Design review of a minibinder against a GIY-YIG domain protein

The target, a GIY-YIG domain-containing protein from Bacteroidota: MAWTYILESEKLNKYYIGACHKKLNDRVLAHNSGKYGSQRFTSQTSDWKLILRLECEDYAHSIRLERKIKSMKSRKYIQNLLKYEDMRQRVIKQTRDI

The starting binder, an 82-residue miniprotein: MFDESEFDDDRFDDFVEELLAEEPGMLDILKAVVESPNEEGRRLFQRLIRRARARGIDPPDSVLLELFIMAAFDLYQRRKRQ

Computed backbone of the complex, before any changes:
């Protein structure tokens, strides 16, 4: 079981997209605690909130999905993923087999 | 890390509004083609890509296609609420 996830920081007005194999809640806490080092993007603040999680078939799928969402480079695309289940299902299916 | 610096959502929105003013049913065709891909839809996407690039909207073709699909979903949902 693996996850592609999106965090939001209201303080930075930024999104972070990541992928994980296990324990998504522990991963979010680690981002907020700064345990990944001061030079990591997420270490700039401690107010990261999980706003979306997408269940993937395996870790490789979660990496492909993460890359696809990042490649859009569009805040509006992320906002519409939050609004529309059909968009979420479309991108999950698109990345399942490639 | 999410890099937001290259794509201009506002310029894309302006372009979509121009398309809708010129061809009001275009996004309905787009939505239908996503559900059942065909040659007409492929030609429409190629035309829209060329027009977007002429306006300086130049992400990779696959990104631009998904942005058009996003616009079609968003327009469809707005019409349903009316």
């Amino acid at each position: 079981m693996a996850w592609t996830y999106i965090l939001e920081s209201e303080k930075l007005n930024k999104y972070y997209i990541g992928a994980c194999h296990k324990k998504l809640n522990d991963r979010v806490l680690a981002h907020n605690s700064g345990k990944y080092g001061s030079q990591r993007f997420t270490s700039q603040t401690s107010d990261w909130k999980l706003i979306l999680r997408l269940e993937c078939e395996d870790y490789a799928h979660s990496i492909r999905l993460e890359r696809k969402i990042k490649s859009m480079k569009s805040r509006k695309y992320i906002q519409n993923l939050l609004k529309y289940e059909d968009m979420r299902q479309r991108v999950i299916k698109q990345t399942r087999d490639i | 890390m999410f890099d937001e610096s290259e794509f201009d959502d506002d310029r894309f929105d302006d372009f979509v509004e121009e398309l809708l003013a010129e061809e009001p049913g275009m996004l309905d065709i787009l939505k239908a083609v996503v559900e059942s891909p065909n040659e007409e839809g492929r030609r429409l996407f190629q035309r829209l890509i060329r027009r977007a690039r002429a306006r300086g909207i130049d992400p990779p073709d696959s990104v631009l296609l998904e942005l058009f699909i996003m616009a079609a979903f968003d327009l469809y949902q707005r019409r349903k609420r009316q």

The site is mostly helical and rich in lysine and arginine. It runs from the target's Lys68 to Gln94, passing through a short loop at Lys73 and Ser74, and takes in a neighbouring strand around Tyr15. The binder approaches it in two parts. Its N-terminal loop and first helix lay Phe2 against the target's Tyr15, Ile17 and Ile78, and pair acidic side chains with Lys14, Lys73, Arg75 and Lys76. Its fourth helix lies across the target's Met72, Tyr77, Tyr84, Met87 and Arg90.

All structures and binding changes described here are a computational model's predictions, and none has been observed experimentally. Each round makes one or more swaps in the binder and is judged against the parent sequence, meaning the best design up to that point.

Round 1 makes Leu67Ala, which the model estimates to diminish binding. In the parent sequence, Leu67 sits on the fourth helix and rests against the target's Met72. Alanine is probably too short to cover that methionine. The variant cannot be placed on the target with confidence, so this explanation rests on the old contact alone. Leucine stays.

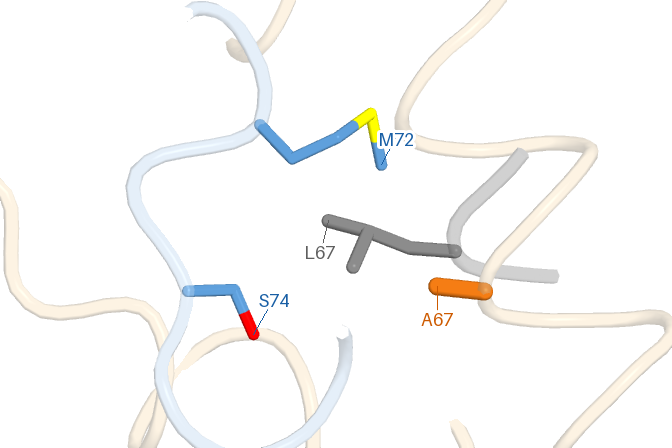
Leu67Ala, overlaid on the parent's pose near the target's Met72 and Ser74, with the old side chain gray, the new one orange and target residues blue. The close-ups each come from a single predicted structure, whose polar contacts are dashed; a bond that most other predictions lack is treated as absent in the text.

Round 2 tries Ser62Glu, and predicted target engagement is reduced. Ser62, also on the fourth helix, has no lasting contact with the target, and the variant has no reliable pose. An extra acid might seem a natural match for so basic a site, but the contacts do not explain the result. The swap is dropped.

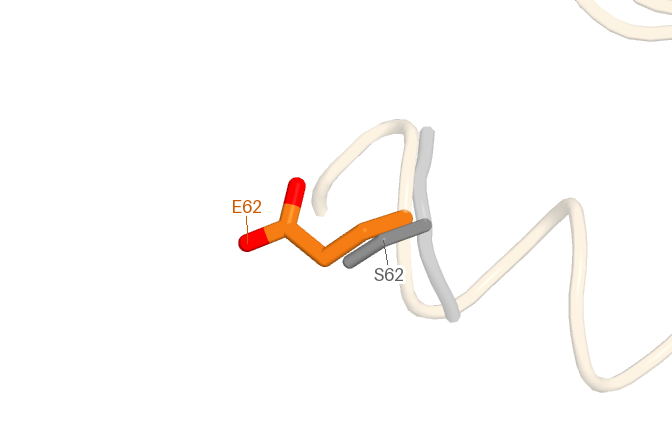
Ser62Glu, with no target residue near enough to draw.

Round 3 combines Asp9Trp/Asp74Phe, and what the pair does in the model is reduce binding. Asp9, on the first helix, hydrogen bonds to the target's Ser74 and to the backbone of Arg75 and Lys76. The binder's Asp74, on the fourth helix, hydrogen bonds to the target's Tyr84. Bulky aromatic rings cannot accept these bonds as a carboxylate does, which may be why no dependable complex emerges. Either swap could be responsible, and both aspartates stay.

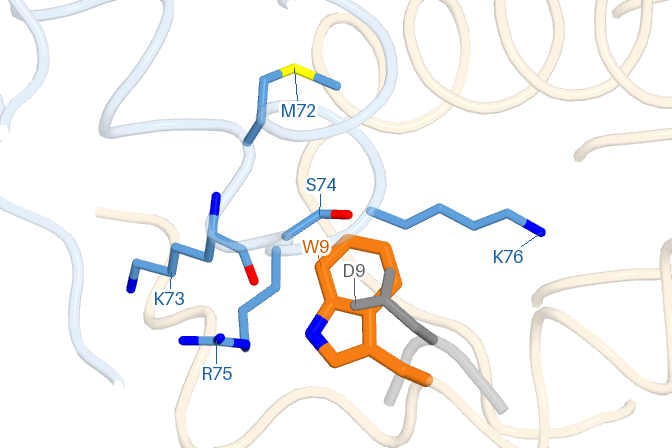
Asp9Trp, overlaid on the parent's pose beside the target's Ser74, Arg75 and Lys76.

In round 4, introducing Phe73Tyr is expected to leave binding about where it was. Both rings lie against the target's Asp86 and Met87 from the fourth helix, and the added hydroxyl finds no hydrogen bond partner on the target. The ring itself appears to do the work, so phenylalanine is retained.

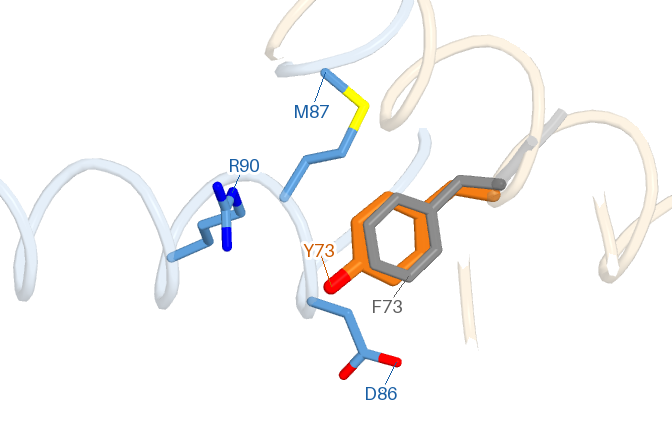
Phe73Tyr with the target's Asp86, Met87 and Arg90.

Round 5 is Met1Glu/Ile69Gln, for which the computed result is weaker binding. Met1, at the tip of the N-terminal loop, touches the target's Phe41, while Ile69 on the fourth helix leans on Arg90. Both swaps make a nonpolar side chain polar, and the variant's placement is uncertain. Lost nonpolar contact is a plausible cause, but it cannot be assigned to either position. Neither swap is kept.

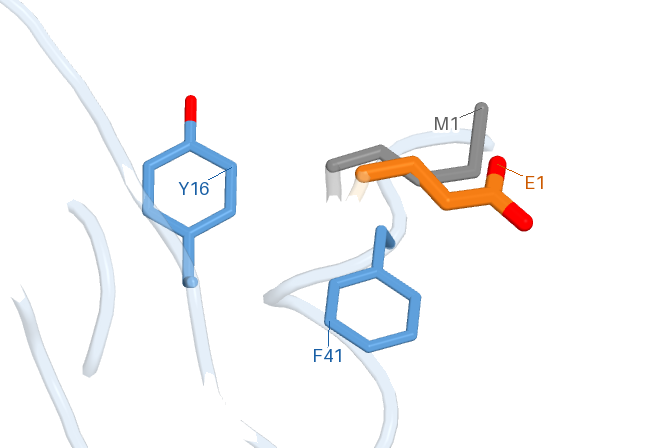
Met1Glu near the target's Tyr16 and Phe41.

In round 6, the Ser62Arg variant shows poorer predicted binding. The serine has no regular target contact to lose, and the arginine variant yields no trustworthy pose. Since glutamate also does worse here, simple repulsion from the basic target cannot account for both results. A longer side chain may disturb the binder's own helix, though that is a guess. The parent sequence stands.

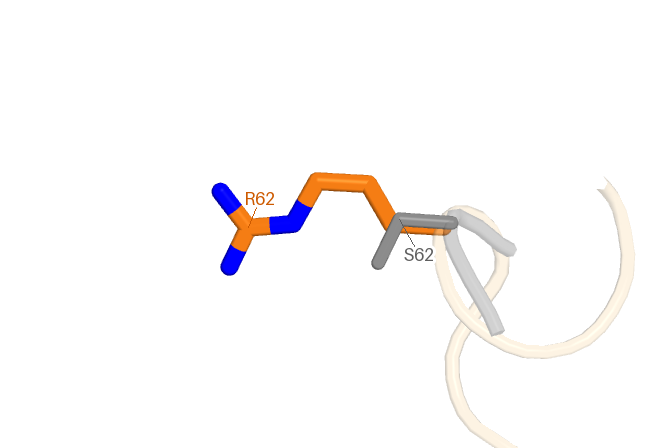
Ser62Arg, with no target residue within drawing range.

Round 7 makes Met1Gln/Gln77His, which the model estimates to boost binding. Gln1 gives up the methionine's contact with the target's Phe41, settling against Tyr16 and Lys70 and hydrogen bonding to Tyr16. On the fourth helix, His77 keeps the contact that glutamine had with the target's Tyr84 and adds a hydrogen bond to Asp86. An imidazole suits this spot because it offers a flat face to a tyrosine and a donor to a carboxylate.

Elsewhere, the binder's Val34 and Phe73 gain contact with the target's Arg90, and its Glu66 reaches Lys68. The binder's Phe2 slips off the target's Ser74, and Phe7 off Lys73. Credit cannot be divided between the two swaps, and both enter the parent sequence.

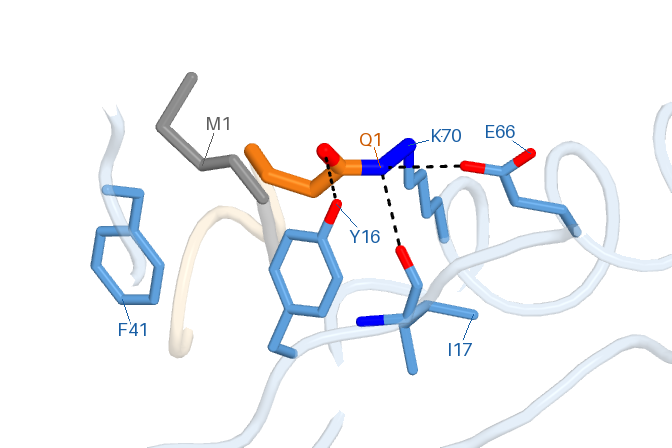
Met1Gln among the target's Tyr16, Ile17, Phe41 and Lys70.

Round 8 tries Glu66Gln, and predicted engagement falls far below that of the parent sequence. From the fourth helix, the binder's Glu66 forms a salt bridge with the target's Arg90, hydrogen bonds to Gln94 and lies against Lys68 and Met72. Glutamine has nearly the same shape and can still hydrogen bond, yet the model finds no convincing pose. This points to the negative charge as the important feature, and glutamate stays.

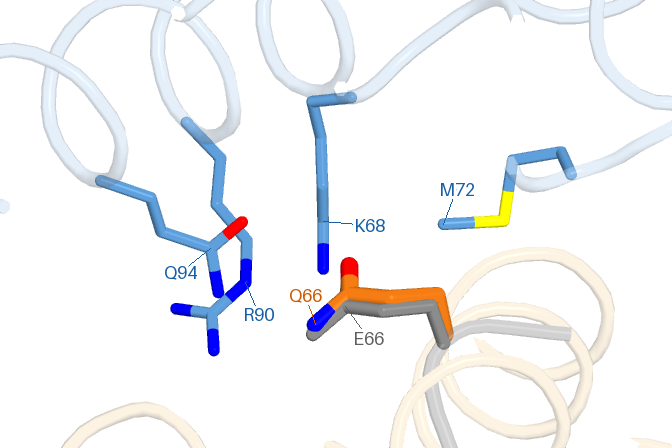
Glu66Gln with the target's Lys68, Met72, Arg90 and Gln94.

Round 9 combines Val33Ala/Ser62Glu/Leu67His, and the modelled effect is to boost binding. Position 33, on the second helix, and position 62 make no consistent target contact before or after. Leu67 by now only grazes the target's Ser74, whereas His67 lies against Met72 and hydrogen bonds to its backbone. Meanwhile, the binder's Asp9 loses its bond to the backbone of the target's Arg75.

Histidine offers both the bulk that alanine lacked and a polar group, making it the likeliest contributor, although no variant isolates it. Ser62Glu did worse on its own in an earlier parent, so its presence here does not show that it helps. All three swaps are carried forward.

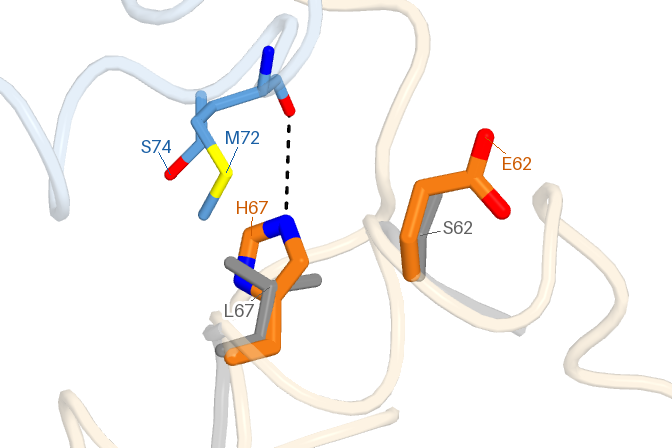
Leu67His and Ser62Glu, shown with the target's Met72 and Ser74.

In round 10, introducing Ile49Thr leaves predicted binding essentially intact. Position 49 is on the third helix, and neither side chain engages the target. The binder's Gln1 picks up contacts with the target's Tyr16 and Lys70 while Phe2 loses Lys70, which looks more like a mobile terminus than a direct effect of the swap. Isoleucine is retained.

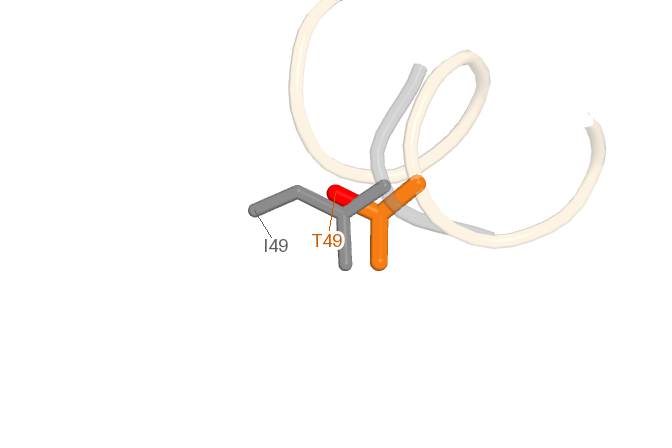
Ile49Thr, with no target residue close enough to appear.

Round 11 is Glu66Val, and the computed result is much weaker binding. Valine can supply neither the salt bridge to the target's Arg90 nor the hydrogen bond to Gln94, and its branched side chain is a poor helix former. No reliable pose is found. As with glutamine, losing the charge is the simplest reading, and the swap is discarded.

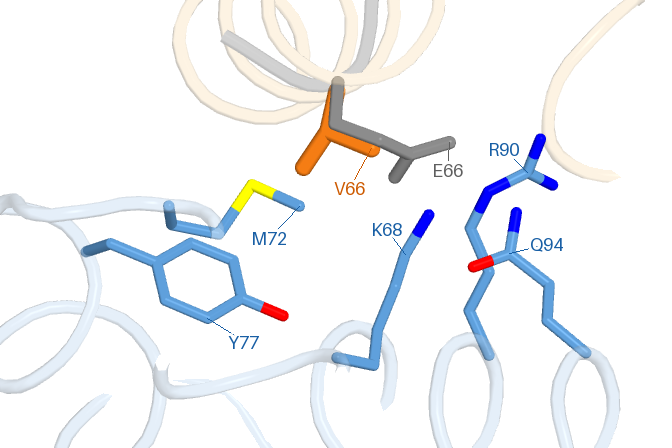
Glu66Val near the target's Lys68, Met72, Tyr77, Arg90 and Gln94.

In round 12, the Ala71Gln variant shows better predicted binding. Ala71, on the fourth helix, has no persistent target contact, and glutamine just brushes the target's Lys76. The clearer changes lie elsewhere: the binder's Glu4 forms a salt bridge with the target's Lys14, and Asp9 recovers its bond to the backbone of Arg75. The longer polar side chain may help seat the N-terminal segment, since its own faint contact hardly explains the gain. Gln71 joins the parent sequence.

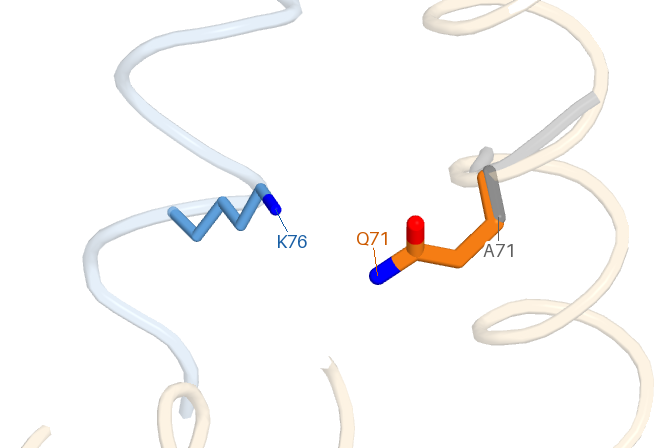
Ala71Gln beside the target's Lys76.

Round 13 makes Glu66Asp, which the model estimates to leave binding about the same. Aspartate preserves the salt bridge to the target's Arg90, the hydrogen bond to Gln94 and the contacts with Lys68 and Met72. It adds a salt bridge to Lys68, while the binder's Glu4 loses its bridge to Lys14. Set beside glutamine, this suggests that charge matters more here than exact length. With no clear gain, glutamate stays.

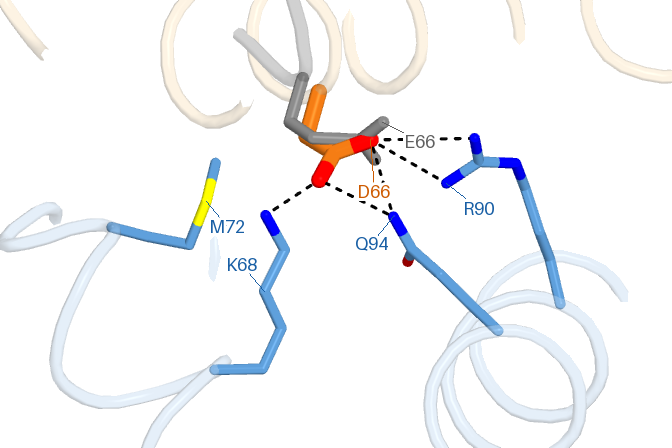
Glu66Asp with the target's Lys68, Met72, Arg90 and Gln94.

Round 14 tries Glu66Met, and predicted engagement is sharply reduced. Methionine is long enough that it could in principle lie along the target's Lys68 and Met72, but it has no charge to offer Arg90, and the complex cannot be modelled with confidence. Nonpolar contact apparently cannot replace the carboxylate, so the parent sequence is unchanged.

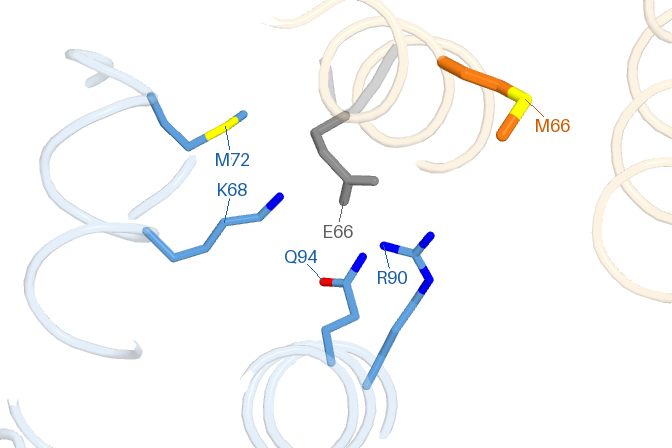
Glu66Met, overlaid on the parent's pose among the target's Lys68, Met72, Arg90 and Gln94.

Round 15 is Tyr76His, and what it does in the model is greatly reduce binding. The binder's Tyr76, on the fourth helix, only skims the target's Asp86, and the variant has no dependable pose. So light a contact does not account for so large a loss. The larger ring may support the binder's own fold, and tyrosine is kept.

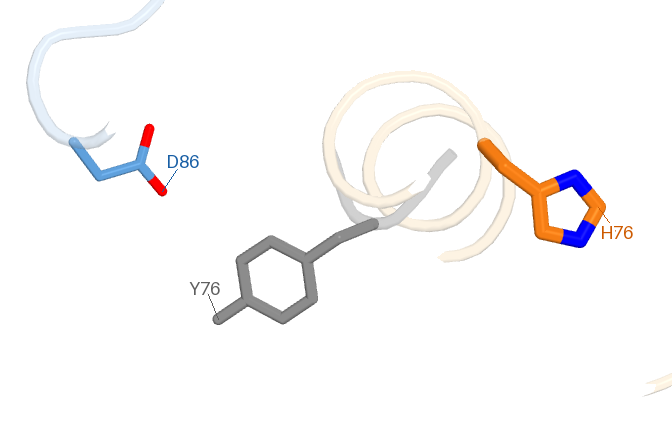
Tyr76His, overlaid on the parent's pose near the target's Asp86.

In round 16, introducing Met70Ser is expected to raise binding. Met70, in the middle of the fourth helix, spreads across the target's Lys76, Tyr77, Asn80 and Met87. Serine keeps the contact with Tyr77 and makes a hydrogen bond to Asn80, letting the others go. The binder's Glu4 also trades its salt bridge with the target's Lys14 for a bond to the backbone of Tyr15. A small hydroxyl may fit this partly polar patch better than a bulky methionine, even though it covers less surface. The swap is kept.

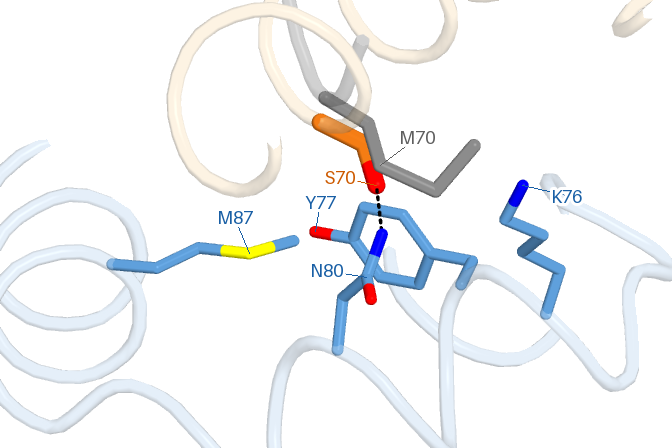
Met70Ser with the target's Lys76, Tyr77, Asn80 and Met87.

The best design overall carries Met1Gln/Val33Ala/Ser62Glu/Leu67His/Met70Ser/Ala71Gln/Gln77His. Its predicted binding is far better than that of the starting binder, and its interface is modelled with confidence.

Its sequence is: QFDESEFDDDRFDDFVEELLAEEPGMLDILKAAVESPNEEGRRLFQRLIRRARARGIDPPDEVLLEHFISQAFDLYHRRKRQ

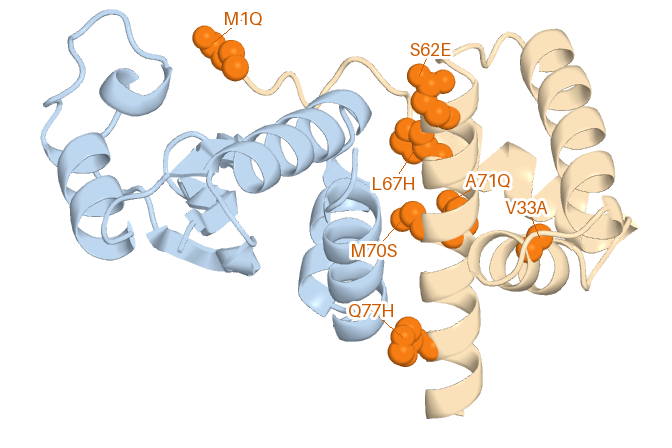
The whole final complex, with the target pale blue, the binder pale orange and the side chains that differ from the start as orange spheres.

The predictions most clearly favor an acid at binder position 66, facing the target's Lys68, Arg90 and Gln94. Glutamate and aspartate both serve, while every neutral replacement tried does far worse. Along the same helix, they favor a small hydrogen bonding side chain at 70 for the target's Asn80, glutamine at 71 near Lys76, and an aromatic ring at 73 over Asp86 and Met87. Histidines at 67 and 77 combine packing with hydrogen bonds, the first at the target's Met72 and the second at Tyr84 and Asp86, though each arrived with other swaps.

The rest of the modelled interface relies on the binder's Phe2 against the target's Tyr15, Ile17 and Ile78, and on Glu4, Glu6, Asp9 and Asp13 along the basic stretch from Lys73 to Lys76. The binder's Ile69 covers the target's Arg90, and its Asp74 bonds to Tyr84. None of these was tested alone. The predictions argue against removing the charge at 66, shrinking 67 to alanine, replacing Asp9 and Asp74 together with aromatics, or pairing Met1Glu with Ile69Gln. They also favor keeping the binder's Tyr76 and treating position 62 with care, since a residue with little or no target contact can still matter.